Target, a SET domain-containing protein: MKYKPLPFYLTIKQSEVHGLGLFSLTEIPKDTTIGMTHIEIENDLIRTPLGGFINHADKSNCVKKKHNNKWFLKTNEDIKANQELTLTYDLYKP

Starting antibody Fv: VH: EVQLVESGGGLVQPGGSLRLSCAASGFTFKKAWMHWVRQAPGKGLEWVAVVDPEDGDTNYADSVKGRFTISADTSKNTAYLQMNSLRAEDTAVYYCSRNGDRNTIALAYWGQGTLVTVSS VL: DIQMTQSPSSLSASVGDRVTITCRASQDVNSWVAWYQQKPGKAPKLLIYSASKLQSGVPSRFSGSRSGTDFTLTISSLQPEDFATYYCQQAGAIEPLWTFGQGTKVEIK

Predicted complex (target, then binder):
């Protein structure tokens, strides 16, 4: 089995927003928890591959949800196949 | 029209091997996810394996891991299930299936099934 | 791994009845649940995907819903062609593993 840093229904492609971006291969319903973007360990914020490839948009289709020391990516609307996933970044956080 | 046609079923002794084929047509094969699902006589459905024909990525149910190998040949639009070290409990109708339209992940298309009987 | 516990295992009903079948996931599966119908000697047929979305060509008397990890298939007015076995399935969105429930046989009363 190959190592897969992303859920199987996501892929990385050239983005129209910025550089490489995160794209869905399938429809994803609203309010789907996709995976962890960041984990805090002893003052260090460690970014996962999922967190590293999702681009910023002012009106994003995903949100971050914090649970304890981890941040999770969650869809904020229905995602169509081949649609880029985006997140609204806080200016004082990465 | 999407069509999936299984073949290769038959009678085999325990410990034996068999290769099933699923000939596919009516869609872009390398862009789909191809599955095998089995059903023992009088029993429910059991998912067996999946393959992505584009990159060869696979996954398996625990009950078949290490014994079965799913694969795909994009030049022939055909998925395969290589079954080794067969056991009596592998006796079932084996269905080939494809994910849904617009790349939804539910199993929307099914073949007719092929019977595998593992018996001494 | 994820278990899908389906109930009841069988039920008897008459034409025109409202039929409800439930399925409980052993952990959160978001809305990645599908429902299938199977008649004897035939391949399964997809009815509902993503918990509540109706597959093309499936009559509107079929519907699906979700409450947490509990999923429900409803047939609003049972027709003669609906006597079959129904399966729920976790559809592999969280992990690339698909898991069926045990099935519910719907029989004529």
């Amino acid at each position: 089995m190959k190592y897969k840093p992303l859920p199987f229904y996501l892929t990385i492609k050239q983005s129209e927003v910025h550089g490489l971006g995160l794209f869905s291969l399938t429809e994803i319903p609203k309010d789907t928890t996709i995976g962890m973007t960041h984990i805090e360990i002893e003052n260090d914020l460690i970014r996962t591959p999922l967190g590293g490839f999702i681009n910023h948009a002012d009106k994003s289709n995903c949100v971050k949800k914090k649970h304890n020391n981890k941040w999770f990516l969650k869809t904020n609307e229905d995602i169509k196949a081949n649609q880029e996933l985006t997140l609204t970044y806080d200016l004082y956080k990465p | 029209e999407v069509q999936l046609v299984e073949s290769g079923g038959g009678l085999v002794q325990p410990g034996g091997s068999l290769r099933l084929s699923c000939a596919a047509s009516g869609f872009t094969f390398k862009k789909a996810w191809m599955h095998w699902v089995r059903q023992a006589p009088g029993k429910g459905l059991e998912w067996v394996a999946v393959v992505d024909p584009e990159d060869g990525d696979t996954n398996y149910a625990d009950s078949v891991k290490g014994r079965f190998t799913i694969s795909a040949d994009t030049s022939k639009n055909t998925a395969y299930l290589q079954m080794n070290s067969l056991r009596a409990e592998d006796t079932a109708v084996y269905y080939c299936s494809r994910n849904g339209d617009r790349n939804t992940i539910a199993l929307a298309y099914w073949g007719q099934g092929t019977l595998v009987t593992v018996s001494s | 791994d994820i278990q899908m516990t389906q109930s009841p295992s069988s039920l008897s009903a008459s034409v025109g009845d409202r039929v409800t079948i439930t399925c409980r996931a052993s952990q959160d599966v978001n809305s990645w649940v599908a429902w299938y119908q199977q008649k004897p000697g035939k391949a399964p047929k997809l009815l509902i995907y993503s918990a509540s979305k109706l597959q093309s060509g499936v009559p509107s008397r079929f519907s699906g819903s979700r409450s947490g990890t509990d999923f429900t298939l409803t047939i609003s007015s049972l027709q003669p062609e609906d006597f079959a076995t129904y399966y729920c399935q976790q559809a592999g969105a969280i992990e690339p593993l698909w898991t069926f429930g045990q099935g519910t046989k719907v029989e004529i009363k």

The site lay in target loops, spanning Lys4, Pro7 to Tyr9, much of Leu25 to Thr33, Asp78 and Ala81. It offered exposed hydrophobic side chains, backbone groups and an acidic pair, Glu27 and Asp78. Numbering is sequential along each chain, rather than by an antibody convention. All structures and binding effects here were computed, not measured. Each mutant was built on the best design so far, called the template.

The first mutant combined heavy-chain p.Trp33Leu with light-chain p.Asn30Asp. The tryptophan had rested against target Phe8, while the asparagine touched target Thr32 and hydrogen-bonded to the Thr33 backbone. The pair was predicted to make a poorer binder than the starting template. No reliable pose emerged, so lost aromatic packing was only one possible cause.

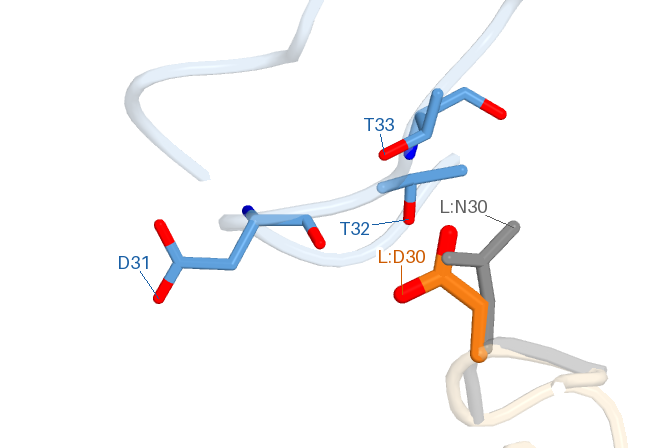
Light-chain p.Asn30Asp, overlaid on the earlier pose near target Asp31 to Thr33, with the old side chain gray, the new orange and the target blue. Throughout, dashed lines are the polar contacts of just the one model drawn; only those that persist from model to model count as bonds in the text.

Heavy-chain p.Arg102Gly removed a salt bridge to target Glu27, and light-chain p.Asn30Glu revisited the contact with target Thr32 and Thr33. Modeling suggested a gain in affinity, and this became the template. Gly102 hydrogen-bonded to Glu27 backbone to backbone, while Glu30 kept the hydrogen bond and packed against both threonines. Heavy-chain Thr104 shifted onto target Leu25 and Thr26, so glycine may have let the loop resettle, though neither replacement was tested alone.

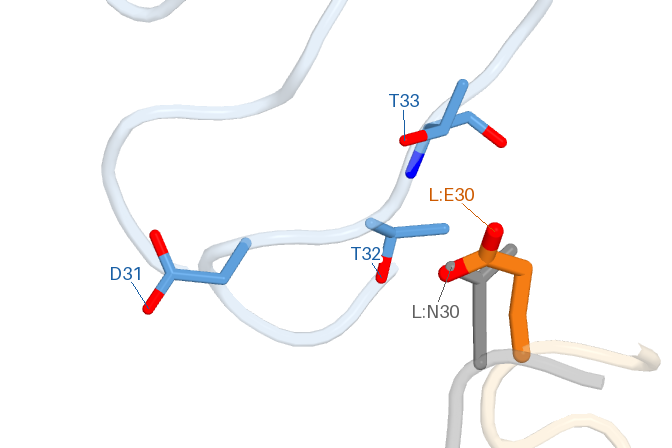
Light-chain p.Asn30Glu beside target Asp31, Thr32 and Thr33.

Heavy-chain p.Asp57Glu lengthened the salt-bridge partner of target Lys4, and heavy-chain p.Ile105Trp enlarged a residue lying against target Phe8. This mutant was expected to attach far less firmly. It could not be placed with confidence; the rigid indole may have been too bulky.

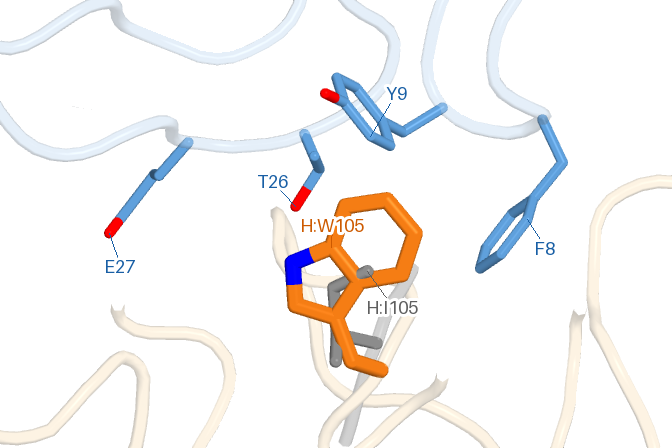
Heavy-chain p.Ile105Trp among target Phe8, Tyr9, Thr26 and Glu27.

Light-chain p.Tyr49Phe and p.Pro96Ser came next. The framework tyrosine had touched target Glu27, and the proline target Met1 and Phe8. Predicted affinity was much lower than the template's, with no dependable pose. Losing either the tyrosine hydroxyl or proline's loop-stiffening ring could have been responsible.

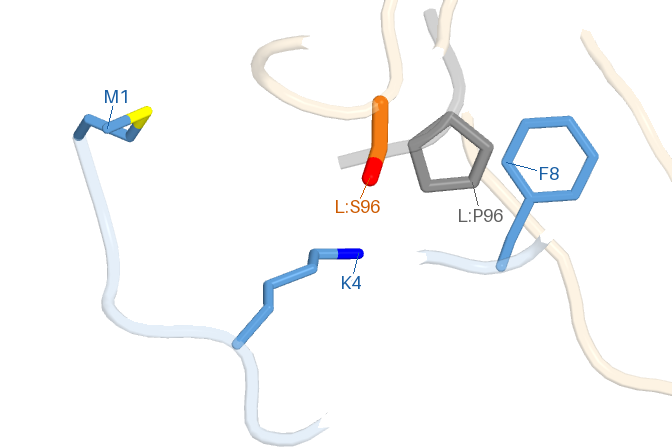
Light-chain p.Pro96Ser near target Met1, Lys4 and Phe8.

Heavy-chain p.Thr104Leu stood alone, at a residue that packed against target Leu25 and Thr26 and hydrogen-bonded to Thr26 through its own backbone. It was predicted to give a better binder and was carried forward. Leucine kept those contacts, probably burying more nonpolar surface. Elsewhere, heavy-chain Asn103 met target Glu27, and light-chain Lys53 gained a salt bridge to target Asp78.

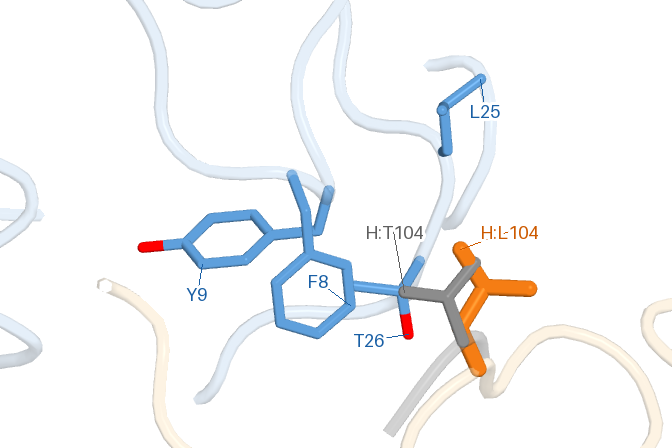
Heavy-chain p.Thr104Leu among target Phe8, Tyr9, Leu25 and Thr26.

Heavy-chain p.Leu104Phe changed that same contact, alongside light-chain p.Ser31Tyr, where serine had grazed target Pro29. The modeling indicated a loss of affinity. Phe104 retained leucine's contacts and Tyr31 packed on target Pro29 and Thr32, but light-chain Trp32 lost Thr32 and heavy-chain Asn103 lost Glu27. The added rings may have displaced useful neighbors.

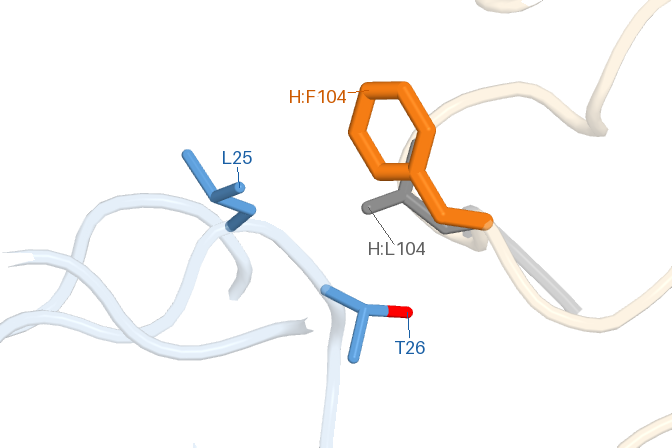
Heavy-chain p.Leu104Phe beside target Leu25 and Thr26.

Heavy-chain p.Leu104Pro again replaced the leucine on target Leu25 and Thr26, now with light-chain p.Ala93Ile, where alanine had brushed target Pro7 to Tyr9. Attachment was expected to be much weaker, and no credible pose was found. Proline restricts the backbone and lacks an amide hydrogen, which could have disrupted bonding to Thr26; isoleucine might also have crowded the target.

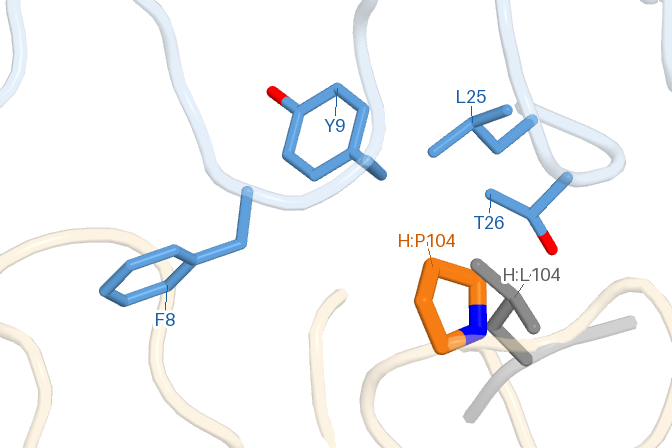
Heavy-chain p.Leu104Pro near target Phe8, Tyr9, Leu25 and Thr26.

Heavy-chain p.Asn103Tyr altered a contact with target Glu27, while light-chain p.Trp32Val replaced a ring spanning target Tyr9, Thr26, Ile28, Pro29 and Thr32. Computed affinity fell far below the template's, and the pose was uncertain. Valine could hardly cover so broad a surface, although the tyrosine may have contributed.

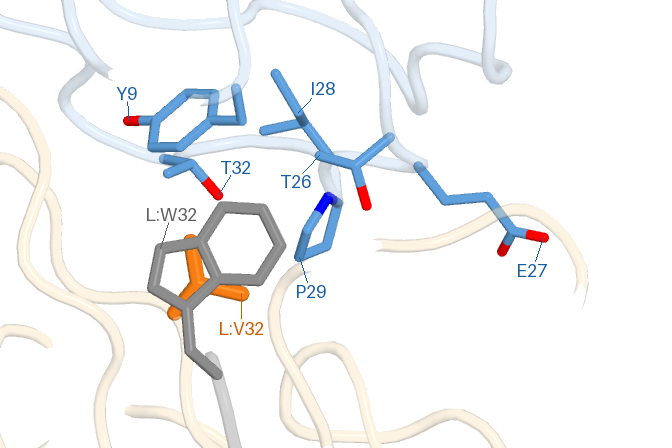
Light-chain p.Trp32Val facing target Tyr9, Thr26 to Pro29, and Thr32.

Light-chain p.Glu30Asn restored the original residue at target Thr32 and Thr33, and light-chain p.Ala93Gly trimmed the slight contact with target Pro7 to Tyr9. Binding was predicted to be about unchanged, and the template stayed. Asn30 kept the Thr33 hydrogen bond, and Gly93 only skimmed Phe8. A new backbone hydrogen bond between light-chain Ile94 and Phe8 may have offset losses elsewhere, including the salt bridge to target Asp78.

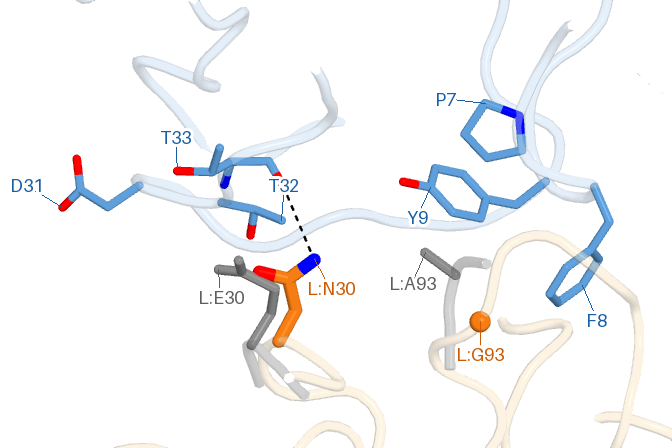
Light-chain p.Glu30Asn and p.Ala93Gly with target Pro7 to Tyr9 and Asp31 to Thr33.

Heavy-chain p.Leu104Val shortened the side chain on target Leu25 and Thr26, and light-chain p.Pro96Gln replaced a contact with target Phe8. Modeling suggested that affinity dropped. Yet Val104 additionally touched Phe8 and Tyr9, and Gln96 still met Phe8 while hydrogen-bonding to target Lys4. These contacts did not explain the decline, though heavy-chain Asn103 did lose Glu27.

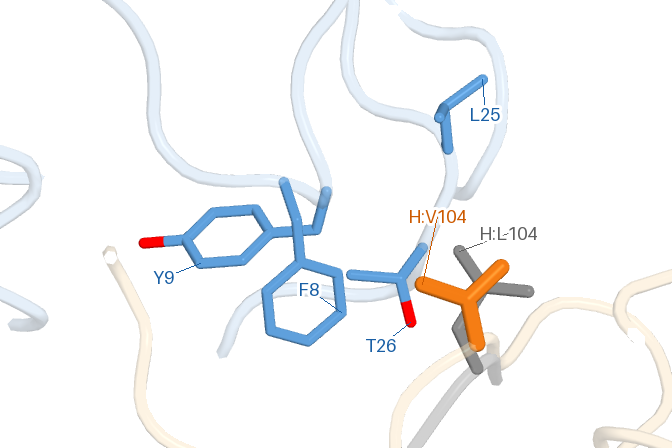
Heavy-chain p.Leu104Val among target Phe8, Tyr9, Leu25 and Thr26.

Heavy-chain p.Asp101Tyr changed a residue at the fringe of target Glu27, and light-chain p.Lys53Leu replaced the lysine bridging target Glu27 and Asp78. The mutant was expected to hold less firmly. Tyr101 found no lasting contact, and Leu53 scarcely reached Glu27. Leaving the acidic pair without its positive partner was the likeliest cost.

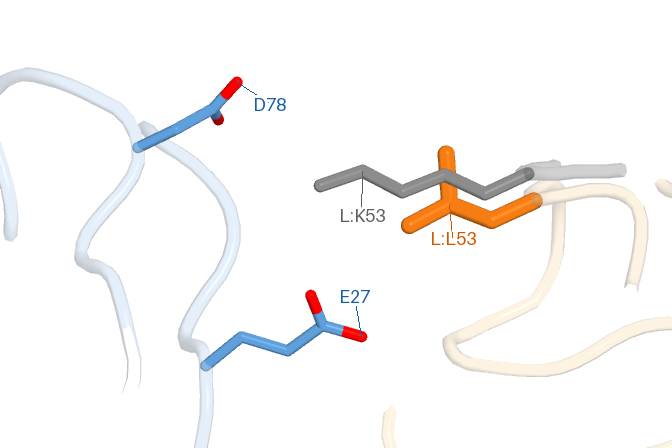
Light-chain p.Lys53Leu opposite target Glu27 and Asp78.

Heavy-chain p.Asn103Thr and light-chain p.Glu30Asp altered residues lying against target Glu27 and target Thr32 and Thr33, respectively. Predicted affinity was lower. Thr103 made only glancing contacts, and Asp30 kept the hydrogen bond but no longer packed on Thr33. Light-chain Tyr49 and Lys53 also lost Glu27, suggesting a looser hold around that residue.

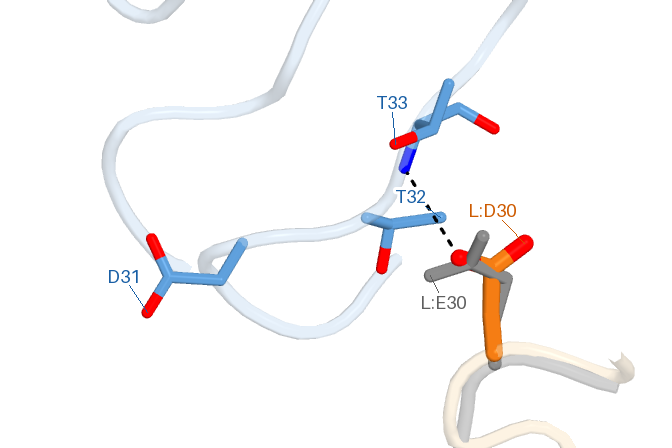
Light-chain p.Glu30Asp beside target Asp31, Thr32 and Thr33.

Light-chain p.Ala93Ser added a hydroxyl where alanine had lightly touched target Pro7 to Tyr9. It was predicted to leave an essentially unchanged binder and was not kept. Ser93 hydrogen-bonded to Phe8 backbone to backbone, an interaction that needs no hydroxyl.

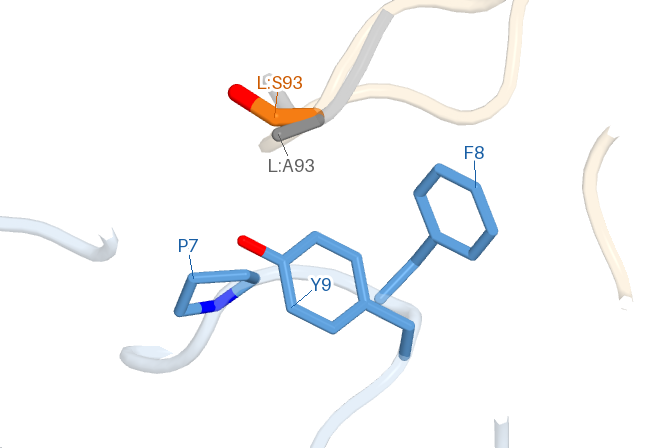
Light-chain p.Ala93Ser beside target Pro7, Phe8 and Tyr9.

Light-chain p.Glu30Ile, on its own, replaced the glutamate that packed on target Thr32 and Thr33 and bonded to the Thr33 backbone. In the model, the binder lost affinity. Isoleucine touched target Tyr9 instead, which apparently did not repay the lost hydrogen bond and threonine packing.

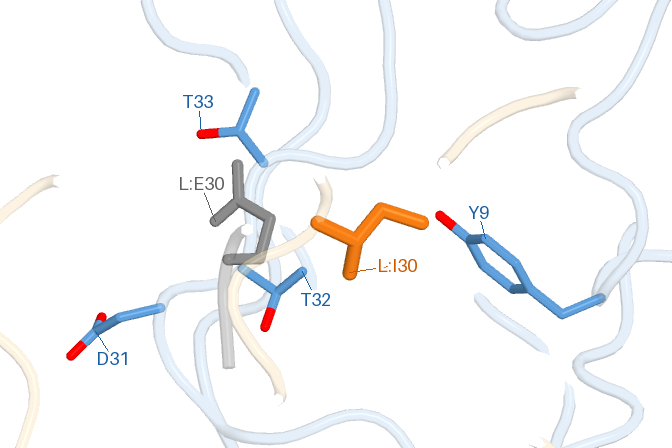
Light-chain p.Glu30Ile near target Tyr9 and Asp31 to Thr33.

Heavy-chain p.Asp57Ile and p.Ile105Met were made together. By now the aspartate only grazed target Lys4, while Ile105 still rested on target Phe8. Firmer attachment was predicted, and this became the template. Ile57 had no stable target contact, whereas Met105 reached both Phe8 and Tyr9, and light-chain Ile94 picked up Lys4. Flexible methionine may have fitted where tryptophan could not, but its contribution was not isolated.

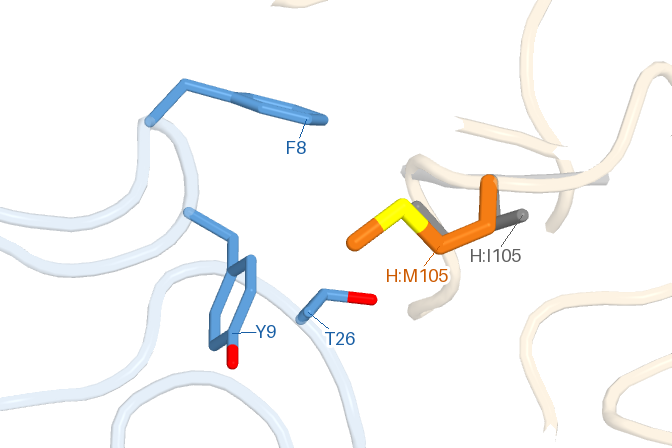
Heavy-chain p.Ile105Met among target Phe8, Tyr9 and Thr26.

That mutant was the best overall, with a confidently modeled interface and far better predicted binding than the start. It carried heavy-chain p.Asp57Ile, p.Arg102Gly, p.Thr104Leu and p.Ile105Met, plus light-chain p.Asn30Glu.

Final sequence: VH: EVQLVESGGGLVQPGGSLRLSCAASGFTFKKAWMHWVRQAPGKGLEWVAVVDPEDGITNYADSVKGRFTISADTSKNTAYLQMNSLRAEDTAVYYCSRNGDGNLMALAYWGQGTLVTVSS VL: DIQMTQSPSSLSASVGDRVTITCRASQDVESWVAWYQQKPGKAPKLLIYSASKLQSGVPSRFSGSRSGTDFTLTISSLQPEDFATYYCQQAGAIEPLWTFGQGTKVEIK

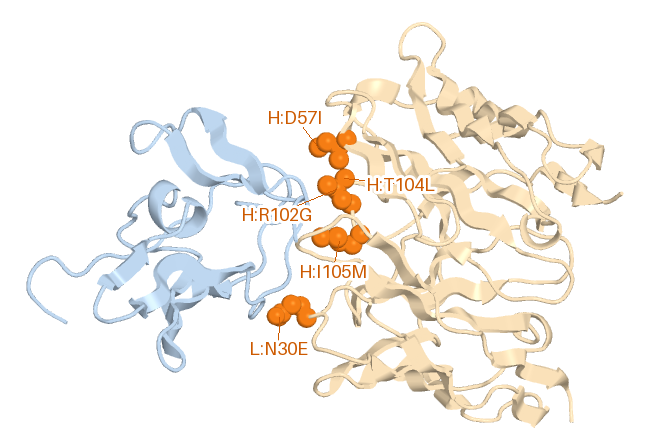
The final complex, with the target pale blue, the binder pale orange and the changed side chains as orange spheres.

The predictions favored nonpolar cover for target Phe8, supplied by heavy-chain Trp33, Leu104 and Met105 and light-chain Pro96 and Trp98, and the broad ring of light-chain Trp32 across target Tyr9, Ile28, Pro29 and Thr32. Leucine at heavy-chain 104 had the clearest support, while heavy-chain Gly102 and Asn103 held target Glu27. The polar patches suited a positive light-chain Lys53 between target Glu27 and Asp78, and glutamate or asparagine at light-chain 30 for the target Thr33 backbone. Light-chain 93 tolerated small residues.

The predictions disfavored isoleucine at light-chain 30. On evidence from paired replacements only, they also argued against aspartate there, shrinking heavy-chain Trp33 or light-chain Trp32, replacing light-chain Lys53 or Pro96, and putting aromatic rings at heavy-chain 103 to 105 or proline or valine at heavy-chain 104.